Designing a minibinder against a LytTr DNA-binding domain

The target is a LytTr DNA-binding domain-containing protein from Flavobacteriaceae, and the sequence shown may cover only one of its domains.

Target sequence: MERSYQNQKINAIQLLNSFNQPNDYVAVSSLDKIELIPTAEIIYCQAEGRYTTFFLLNGNKIISSKNLGEYNTILDPNYFFRIHHSFIINLRHIVKISKKEGYFCEFPNGALLAVAKRRQEDFNKFIKLKE

Starting binder, 94 residues: QDEAEYEFEEFLGGLSDKQRALVRAVLRRAKEVVNENGEPDYSIVDDNGREQYRVTEADARRAIQKVVELVVKEKLTDPDDAIDAFMDFIEDIQ

A model of the two together, with the target as the first chain:
Amino acid sequence: MERSYQNQKINAIQLLNSFNQPNDYVAVSSLDKIELIPTAEIIYCQAEGRYTTFFLLNGNKIISSKNLGEYNTILDPNYFFRIHHSFIINLRHIVKISKKEGYFCEFPNGALLAVAKRRQEDFNKFIKLKE
Amino acid sequence: QDEAEYEFEEFLGGLSDKQRALVRAVLRRAKEVVNENGEPDYSIVDDNGREQYRVTEADARRAIQKVVELVVKEKLTDPDDAIDAFMDFIEDIQ
Repeated sequence: MERSYQNQKINAIQLLNSFNQPNDYVAVSSLDKIELIPTAEIIYCQAEGRYTTFFLLNGNKIISSKNLGEYNTILDPNYFFRIHHSFIINLRHIVKISKKEGYFCEFPNGALLAVAKRRQEDFNKFIKLKE
Repeated sequence: QDEAEYEFEEFLGGLSDKQRALVRAVLRRAKEVVNENGEPDYSIVDDNGREQYRVTEADARRAIQKVVELVVKEKLTDPDDAIDAFMDFIEDIQ
């Protein structure tokens, strides 16, 4: 039988890579697996040393071996914005923006994430374009 | 090295108290480490003290100099702002 497990695995990997478009999924590599995360499920990403932690709507976390800066070039810029050297947020999941005592984005998990002062002007442009 | 340290200390003395605080906040994020060849590198740490980047001494000095230029031009208003700029400059070197 010429159709082997290896051929099916290769085709599945190629299909998964074609689905890893900026708008649909991001492939996250850890030690022993590749996880396809629907970008719509990501609330925000946080730098933790050299690693990136993805916070998901369902309350789960996924840890990537890639640095946050690498995801800044991978994630769809129509929905994701680097608000801080430690955070990339998903516009779709901002619950509230507060400007009374600083500039903060609130998310469904209760996180309050600061928008760095030097990034606020660009962030204002970003959220206006999404309305 | 001794001359560079003396010049930097003199430069800090010419800054306002606010400006010095900004520069010192940035300096606390750069930890000198010795690499495999016995030469100094800098471990650039995140908010929890974990190494986020490793850069050469020359690259660390260049990023610090860029922050100092913004401090002198009064483009940075607080330590968090200075740190964010510094981390951004370091990331751009990578």

The target's site includes loop residues Gly49, Arg50, Asn67, His85, Ser86 and Ala116, strand residues Ala47 and Arg82, and helical residues Gly69, Lys117, Arg118 and Arg119. The binder meets it mainly with its fourth helix, its third strand and nearby loops.

All structures and binding outcomes here are computed predictions, and none has been measured in an experiment. Each variant is built from and compared with the parent, the best design so far. Substitutions are always in the binder.

Q: Val26, in the second helix, has no steady contact with the target. What does Val26→Ala do?

A: Predicted affinity increases, and this variant becomes the parent. Ala26 also stays off the target, but the binder's Asp47 gains a hydrogen bond to the target's Ser86. The smaller side chain may let the binder settle differently, an indirect effect.

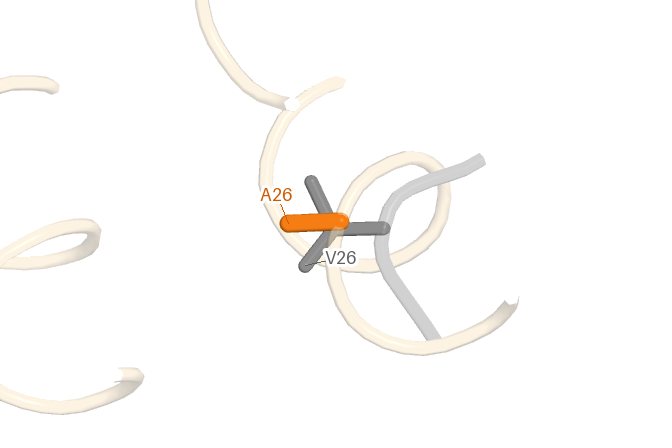
Val26→Ala, with no target residue close enough to draw; close-ups show the old side chain in gray, the new one in orange and target residues in blue. In every panel, a dashed line is a polar contact in that particular model; some don't hold up in repeat predictions, and the text doesn't count them.

Q: Ile93, late in the fourth helix, also makes no lasting target contact. How does Ile93→Leu fare?

A: It is predicted to weaken binding greatly. Leu93 gains no contact, while the binder's Asp47 loses its hydrogen bonds to the target's His85 and Ser86, and the binder's Asp78 loses its salt bridge to the target's Lys117. The different branching perhaps disturbs the binder's own packing.

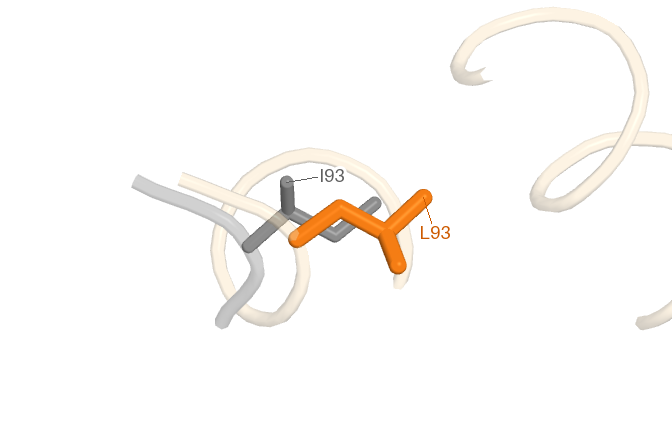
Ile93→Leu, with no target residue in range.

Q: Gln52, in the third strand, rests on the target's Gly49. Glu91, in the fourth helix, lies against the target's Gly69 and forms a salt bridge with its Arg82. What follows from Gln52→Leu with Glu91→Asp?

A: The pair is expected to hurt, and the binder shifts position. Leu52 only grazes the target's Gly49 and Arg50. Asp91 keeps the salt bridge and hydrogen-bonds to the target's Asn67 and Gly69, but the binder's Asp46 and Asp47 lose their hydrogen bonds to the target. The shorter acid may pull the binder away from those loop contacts, though either substitution could be responsible.

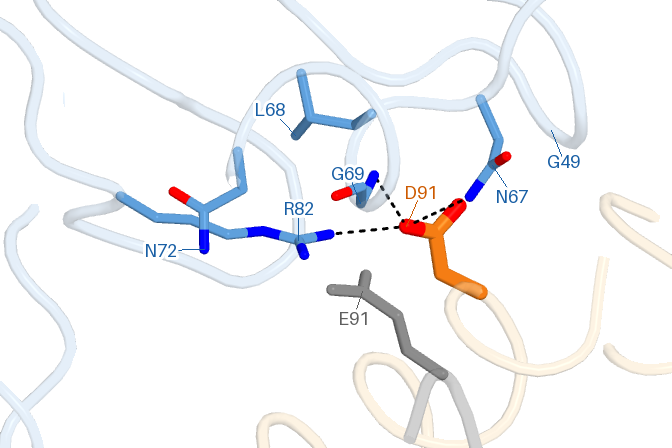
Glu91→Asp, with the target's Gly49, Asn67, Leu68, Gly69, Asn72 and Arg82.

Q: In the binder's loop, Asp47 hydrogen-bonds to the target's His85 and Ser86, and Glu51 pairs its backbone with the target's Arg50. In the fourth helix, Asp81 contacts the target's Lys117 and Arg118, while Asp84 hydrogen-bonds to His85 and forms salt bridges with Arg118 and Arg119. What about Asp47→Ser, Glu51→Lys, Asp81→Trp and Asp84→Gln together?

A: Predicted affinity decreases sharply, and the binder cannot be placed reliably. Stripping so much negative charge from opposite a basic surface is the likely cause, but no single substitution can be blamed.

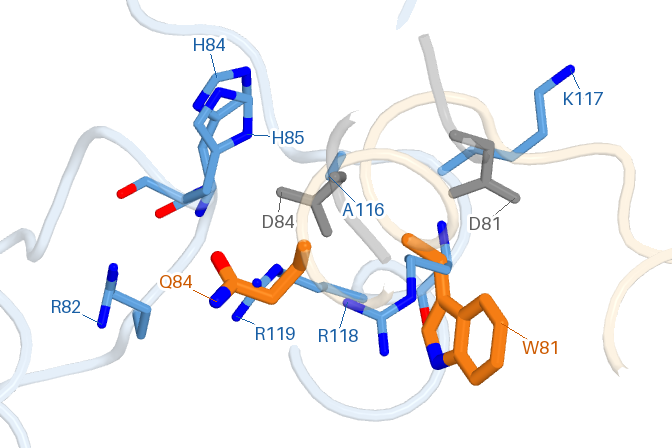
Asp84→Gln and Asp81→Trp laid onto the parent's pose, near the target's Arg82, His85, Lys117, Arg118 and Arg119.

Q: Gln52 lies on the target's Gly49, and Ile83, in the fourth helix, brushes the target's His85. Asp2, near the N-terminus, and Asp92, in the fourth helix, have no steady partner on the target. What comes of Asp2→Asn, Gln52→Met, Ile83→Val and Asp92→Glu?

A: The set is predicted to strengthen binding and is carried forward. Met52 still covers Gly49, Val83 still brushes His85, and the other two stay clear. Flexible, nonpolar methionine may suit the exposed backbone at a glycine. Yet the binder's Asp47 loses its hydrogen bonds and its Glu91 leaves the target's Gly69, so the contacts do not explain the gain.

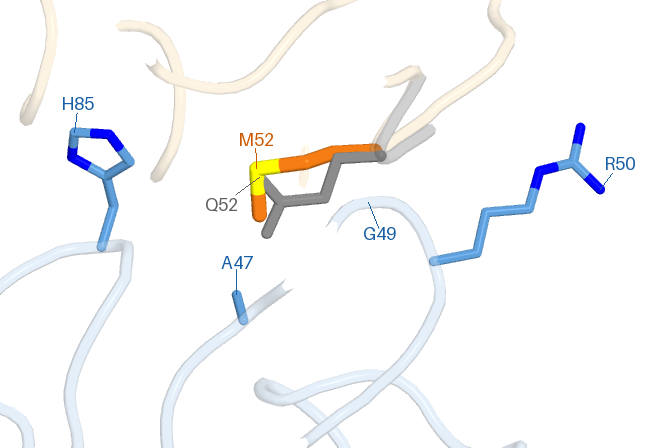
Gln52→Met, with the target's Ala47, Gly49, Arg50 and His85.

Q: Arg29, in the second helix, skims the target's His85. The binder's Glu51, Asp88 and Glu91 form salt bridges with the target, Glu51 to Arg50, Asp88 to Arg118 and Arg119, and Glu91 to Arg82. How do Arg29→Asp, Glu51→Phe, Asp88→Tyr and Glu91→Tyr change things?

A: Together they are expected to hurt badly, and no dependable bound arrangement emerges. Aromatic rings can stack against arginine, but here they probably cannot replace the charge pairing.

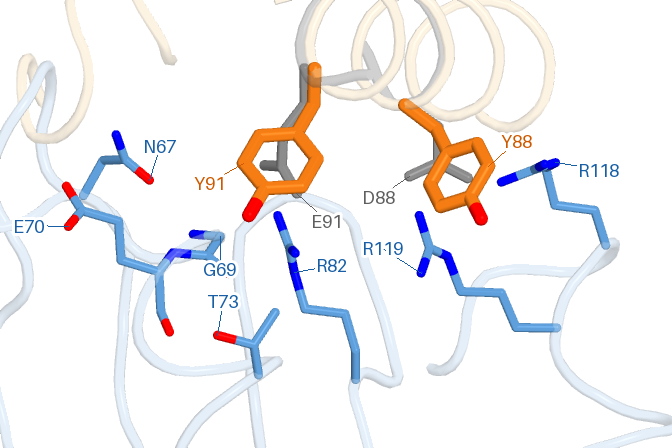
Asp88→Tyr and Glu91→Tyr laid onto the parent's pose, near the target's Asn67, Gly69, Arg82, Arg118 and Arg119.

Q: Ala60, in the third helix, has no regular contact with the target. Does Ala60→Leu matter?

A: Predicted affinity is about the same, so the parent stays. Leu60 does not engage the target either, and the extra bulk seems tolerated.

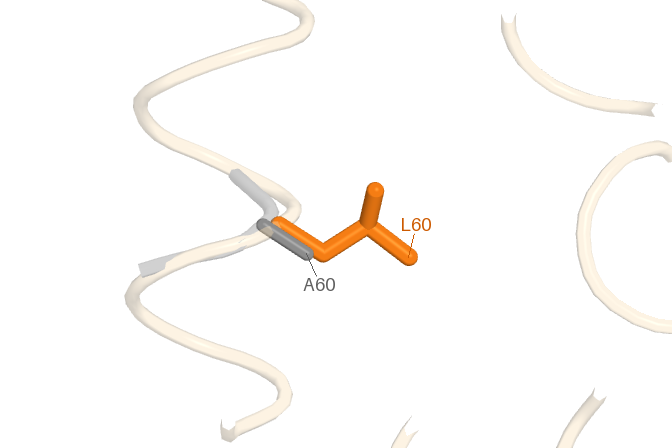
Ala60→Leu, with no target residue nearby.

Q: The binder's Arg29 lightly touches the target's His85, and its Arg54, in the third strand, sits near the like-charged target Arg50. What happens with Arg29→Leu and Arg54→Tyr?

A: Predicted affinity decreases steeply. Neither new residue holds a target contact. Removing a charge repulsion would normally help, so the interface offers little explanation. One or both arginines may instead support the acidic binder's own fold.

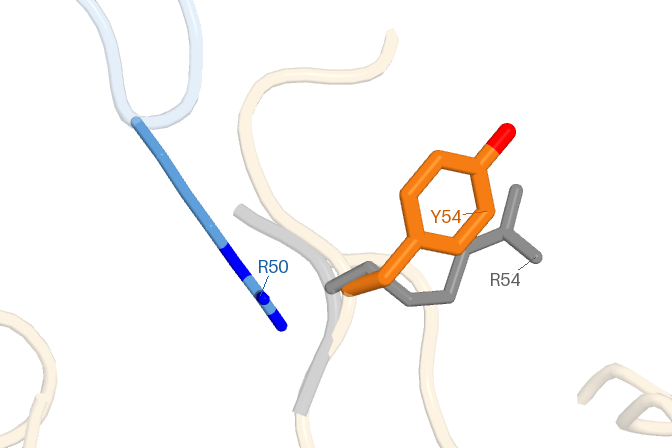
Arg54→Tyr and the target's Arg50, with the parent binder laid onto the new pose.

Q: Leu76, in a loop, just reaches the target's Arg118. The binder's Asp84 hydrogen-bonds to the target's His85, lies against Ala116 and pairs with Arg118 and Arg119. What is the effect of Leu76→Gln with Asp84→Asn?

A: The variant is predicted to weaken binding severely, leaving its placement uncertain. Asparagine has nearly the shape of aspartate but cannot form salt bridges, which suggests that charge matters at 84. Losing the nonpolar Leu76 may also contribute.

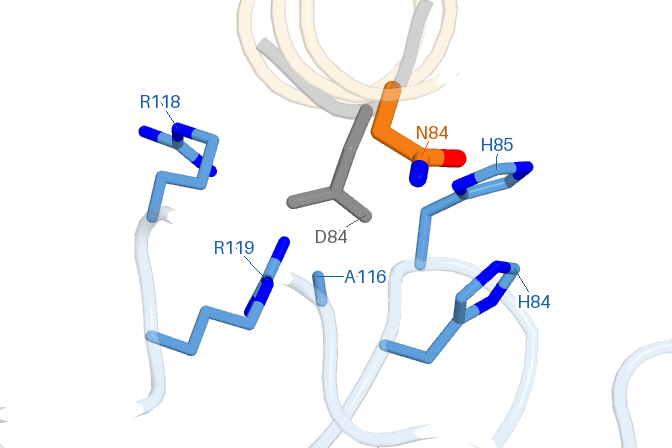
Asp84→Asn laid onto the parent's pose, with the target's His84, His85, Ala116, Arg118 and Arg119.

Q: The binder's Glu91 forms a salt bridge with the target's Arg82. What does Glu91→Lys do?

A: This single substitution is expected to hurt greatly, and the complex is no longer modelled with confidence. A positive charge facing Arg82 presumably turns attraction into repulsion.

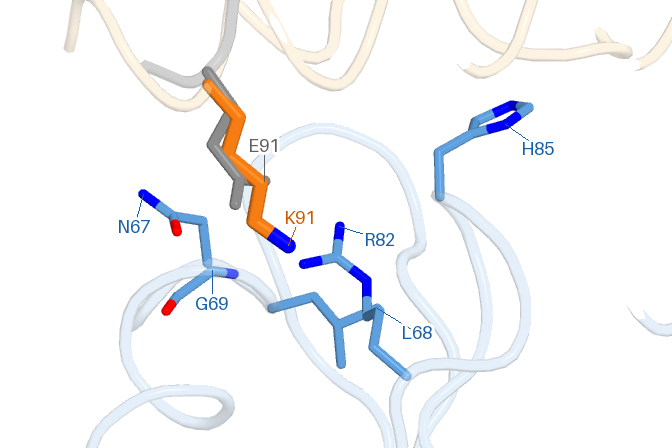
Glu91→Lys laid onto the parent's pose, with the target's Asn67, Leu68, Gly69, Arg82 and His85.

Q: Neither Val72, in the third helix, nor Ile90, in the fourth, steadily touches the target. How do Val72→Lys and Ile90→Val fare?

A: Predicted affinity increases, making this the new parent. Both positions remain off the interface, but the binder's Asp47 regains its hydrogen bond to the target's His85, and Met52 now also reaches the target's Ala47. A small adjustment within the binder is plausible, from either substitution or both.

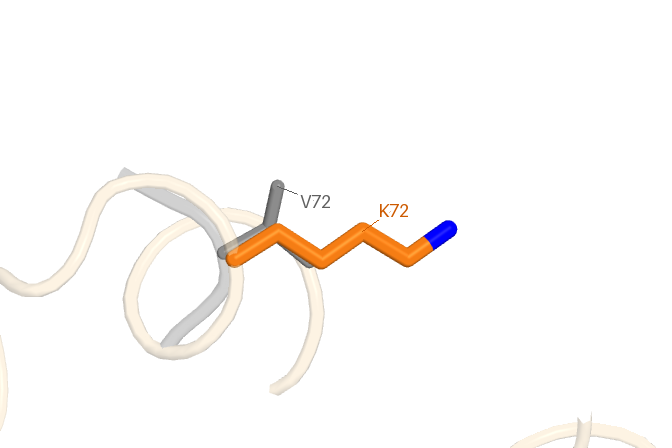
Val72→Lys, with no target residue close enough to show.

Q: Tyr6, in the first helix, and Glu32, in the first strand, lack stable target contacts. What results from Tyr6→Arg with Glu32→Lys?

A: Predicted binding hardly changes, and the parent is kept. Neither new residue engages the target, although the binder's Asp47 loses its bond to the target's His85. Added positive charge seems acceptable at these positions outside the interface.

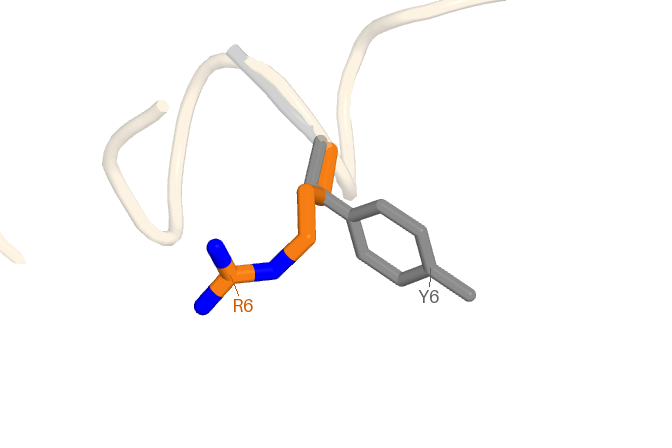
Tyr6→Arg, with no target residue within reach.

Q: The binder's Glu51 holds the target's Arg50 by a backbone hydrogen bond and a salt bridge. Ala85, in the fourth helix, sits against the target's Arg118. What about Glu51→Trp with Ala85→Pro?

A: A large decrease in affinity is predicted. Trp51 merely leans on Arg50, and although Pro85 still meets Arg118, the binder's Asp81 loses its hydrogen bond to that residue's backbone. The contacts of the binder's Asp47 with His85 and Met52 with Ala47 also go. Lost charge pairing and a proline-strained helix are both plausible causes.

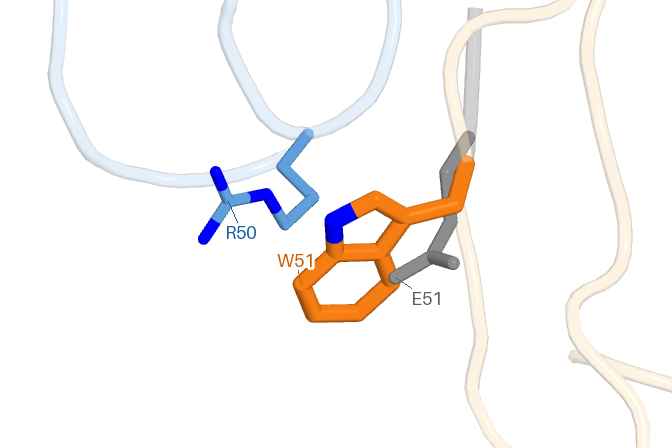
Glu51→Trp beside the target's Arg50.

Q: The binder's Glu51 pairs with the target's Arg50, and Met52 covers the target's Ala47 and Gly49. The binder's Ala85 touches the target's Arg118, and Asp88 bridges to Arg118 and Arg119. What follows from Glu51→Trp, Met52→Leu, Ala85→Leu and Asp88→Ser?

A: They are predicted to weaken binding drastically, with no trustworthy model of the complex. Both main contact patches lose an acid, and Leu85 may crowd Arg118, but these effects cannot be separated.

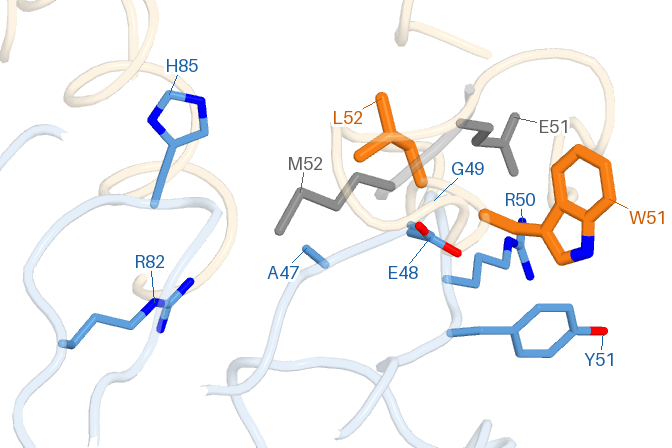
Met52→Leu and Glu51→Trp laid onto the parent's pose, near the target's Ala47, Glu48, Gly49, Arg50 and Tyr51.

Q: Leu12, in the first helix, makes no persistent target contact. What does Leu12→Met do?

A: It is expected to make little difference and is not adopted. Met12 also stays off the target, and its similar size and nonpolar character probably preserve the fold.

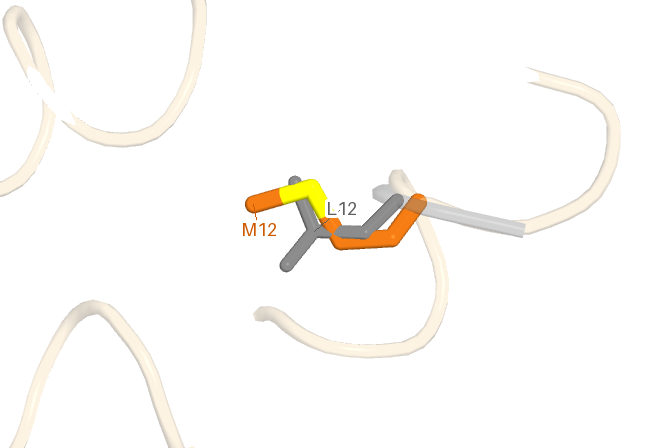
Leu12→Met, with no target residue in range.

Q: Asp81, early in the fourth helix, lies against the target's Arg118 and hydrogen-bonds to its backbone. How does Asp81→Pro fare?

A: Predicted affinity decreases markedly. Pro81 rests on the target's Lys117 instead, and the hydrogen bond is gone. Nonpolar contact apparently cannot replace this polar anchor, and proline may also distort the helix.

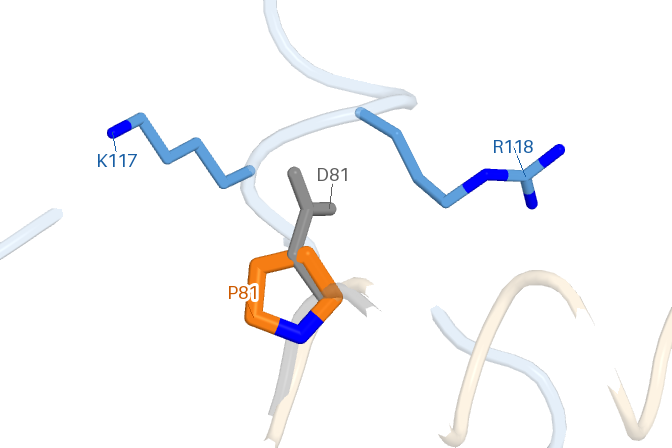
Asp81→Pro, with the target's Lys117 and Arg118.

Q: The binder's loop residue Asp47 hydrogen-bonds to the target's His85. What happens with Asp47→Ala?

A: Predicted affinity holds about level, and the parent remains. The alanine has no steady target contact, and the binder's Met52 slips off the target's Ala47. This hydrogen bond, which comes and goes among variants, seems to contribute little.

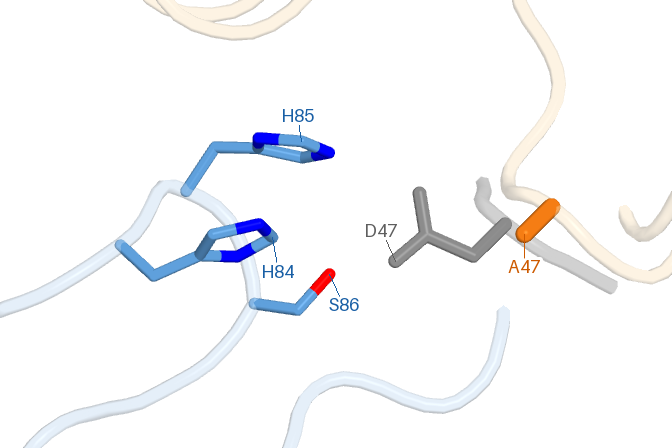
Asp47→Ala, with the target's His84, His85 and Ser86.

Q: The binder's Arg29 makes glancing contact with the target's His85. What does Arg29→Leu do by itself?

A: It is expected to hurt. Leu29 still grazes His85, and the binder's Asp81 gains a hydrogen bond to the backbone of the target's Lys117, but the contacts of Asp47 with His85 and Met52 with Ala47 disappear. Since Asp47→Ala loses those too with little predicted cost, a structural role for Arg29 seems more likely. This substitution may explain part of the earlier decline alongside Arg54→Tyr.

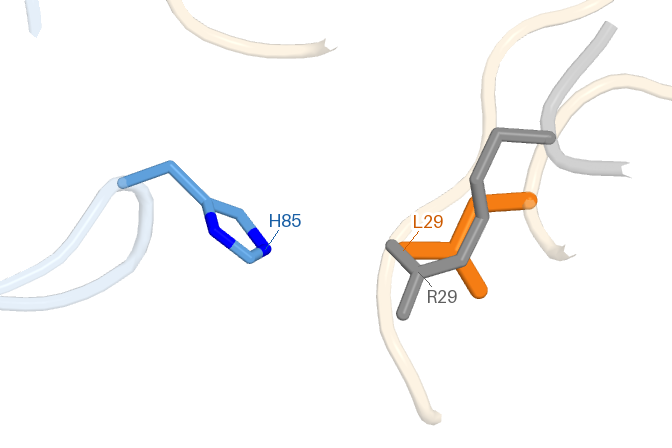
Arg29→Leu beside the target's His85.

The best design overall is the parent established by Val72→Lys and Ile90→Val. It also carries Val26→Ala, Asp2→Asn, Gln52→Met, Ile83→Val and Asp92→Glu. Its predicted affinity is far higher than that of the starting binder, and its interface is modelled with confidence.

Final sequence: QNEAEYEFEEFLGGLSDKQRALVRAALRRAKEVVNENGEPDYSIVDDNGREMYRVTEADARRAIQKVVELVKKEKLTDPDDAVDAFMDFVEEIQ

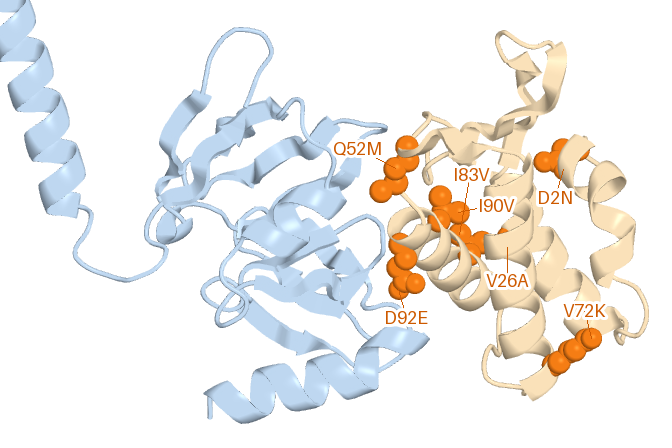
The final complex, with the target in pale blue, the binder in pale orange and side chains that differ from the start as orange spheres.

For this target, the predictions favor an acidic helix face opposite the basic site. The binder's Asp81 bonds to the backbone of the target's Arg118, Asp84 and Asp88 pair with Arg118 and Arg119, and Glu91 pairs with Arg82. Single substitutions support the roles of 81 and 91, while the evidence for 84 and 88 comes from combined changes. Between these acids, the binder's small Ala85 fits against the target's Arg118, and Met87 rests on the target's His85.

At the other patch, the favored design has Glu51 holding the target's Arg50, Asp46 bonding to the backbone of the target's Gly49, and a flexible Met52 over the target's Ala47 and Gly49, though neither 51 nor 52 is tested alone. The binder's Asp47 appears dispensable.

The predictions argue against removing or reversing the main interface acids, putting proline on the binding helix, or trading Arg29 for leucine. Positions off the interface deserve care as well: trimming nonpolar side chains accompanies each predicted gain, whereas the seemingly mild Ile93→Leu brings a large predicted loss.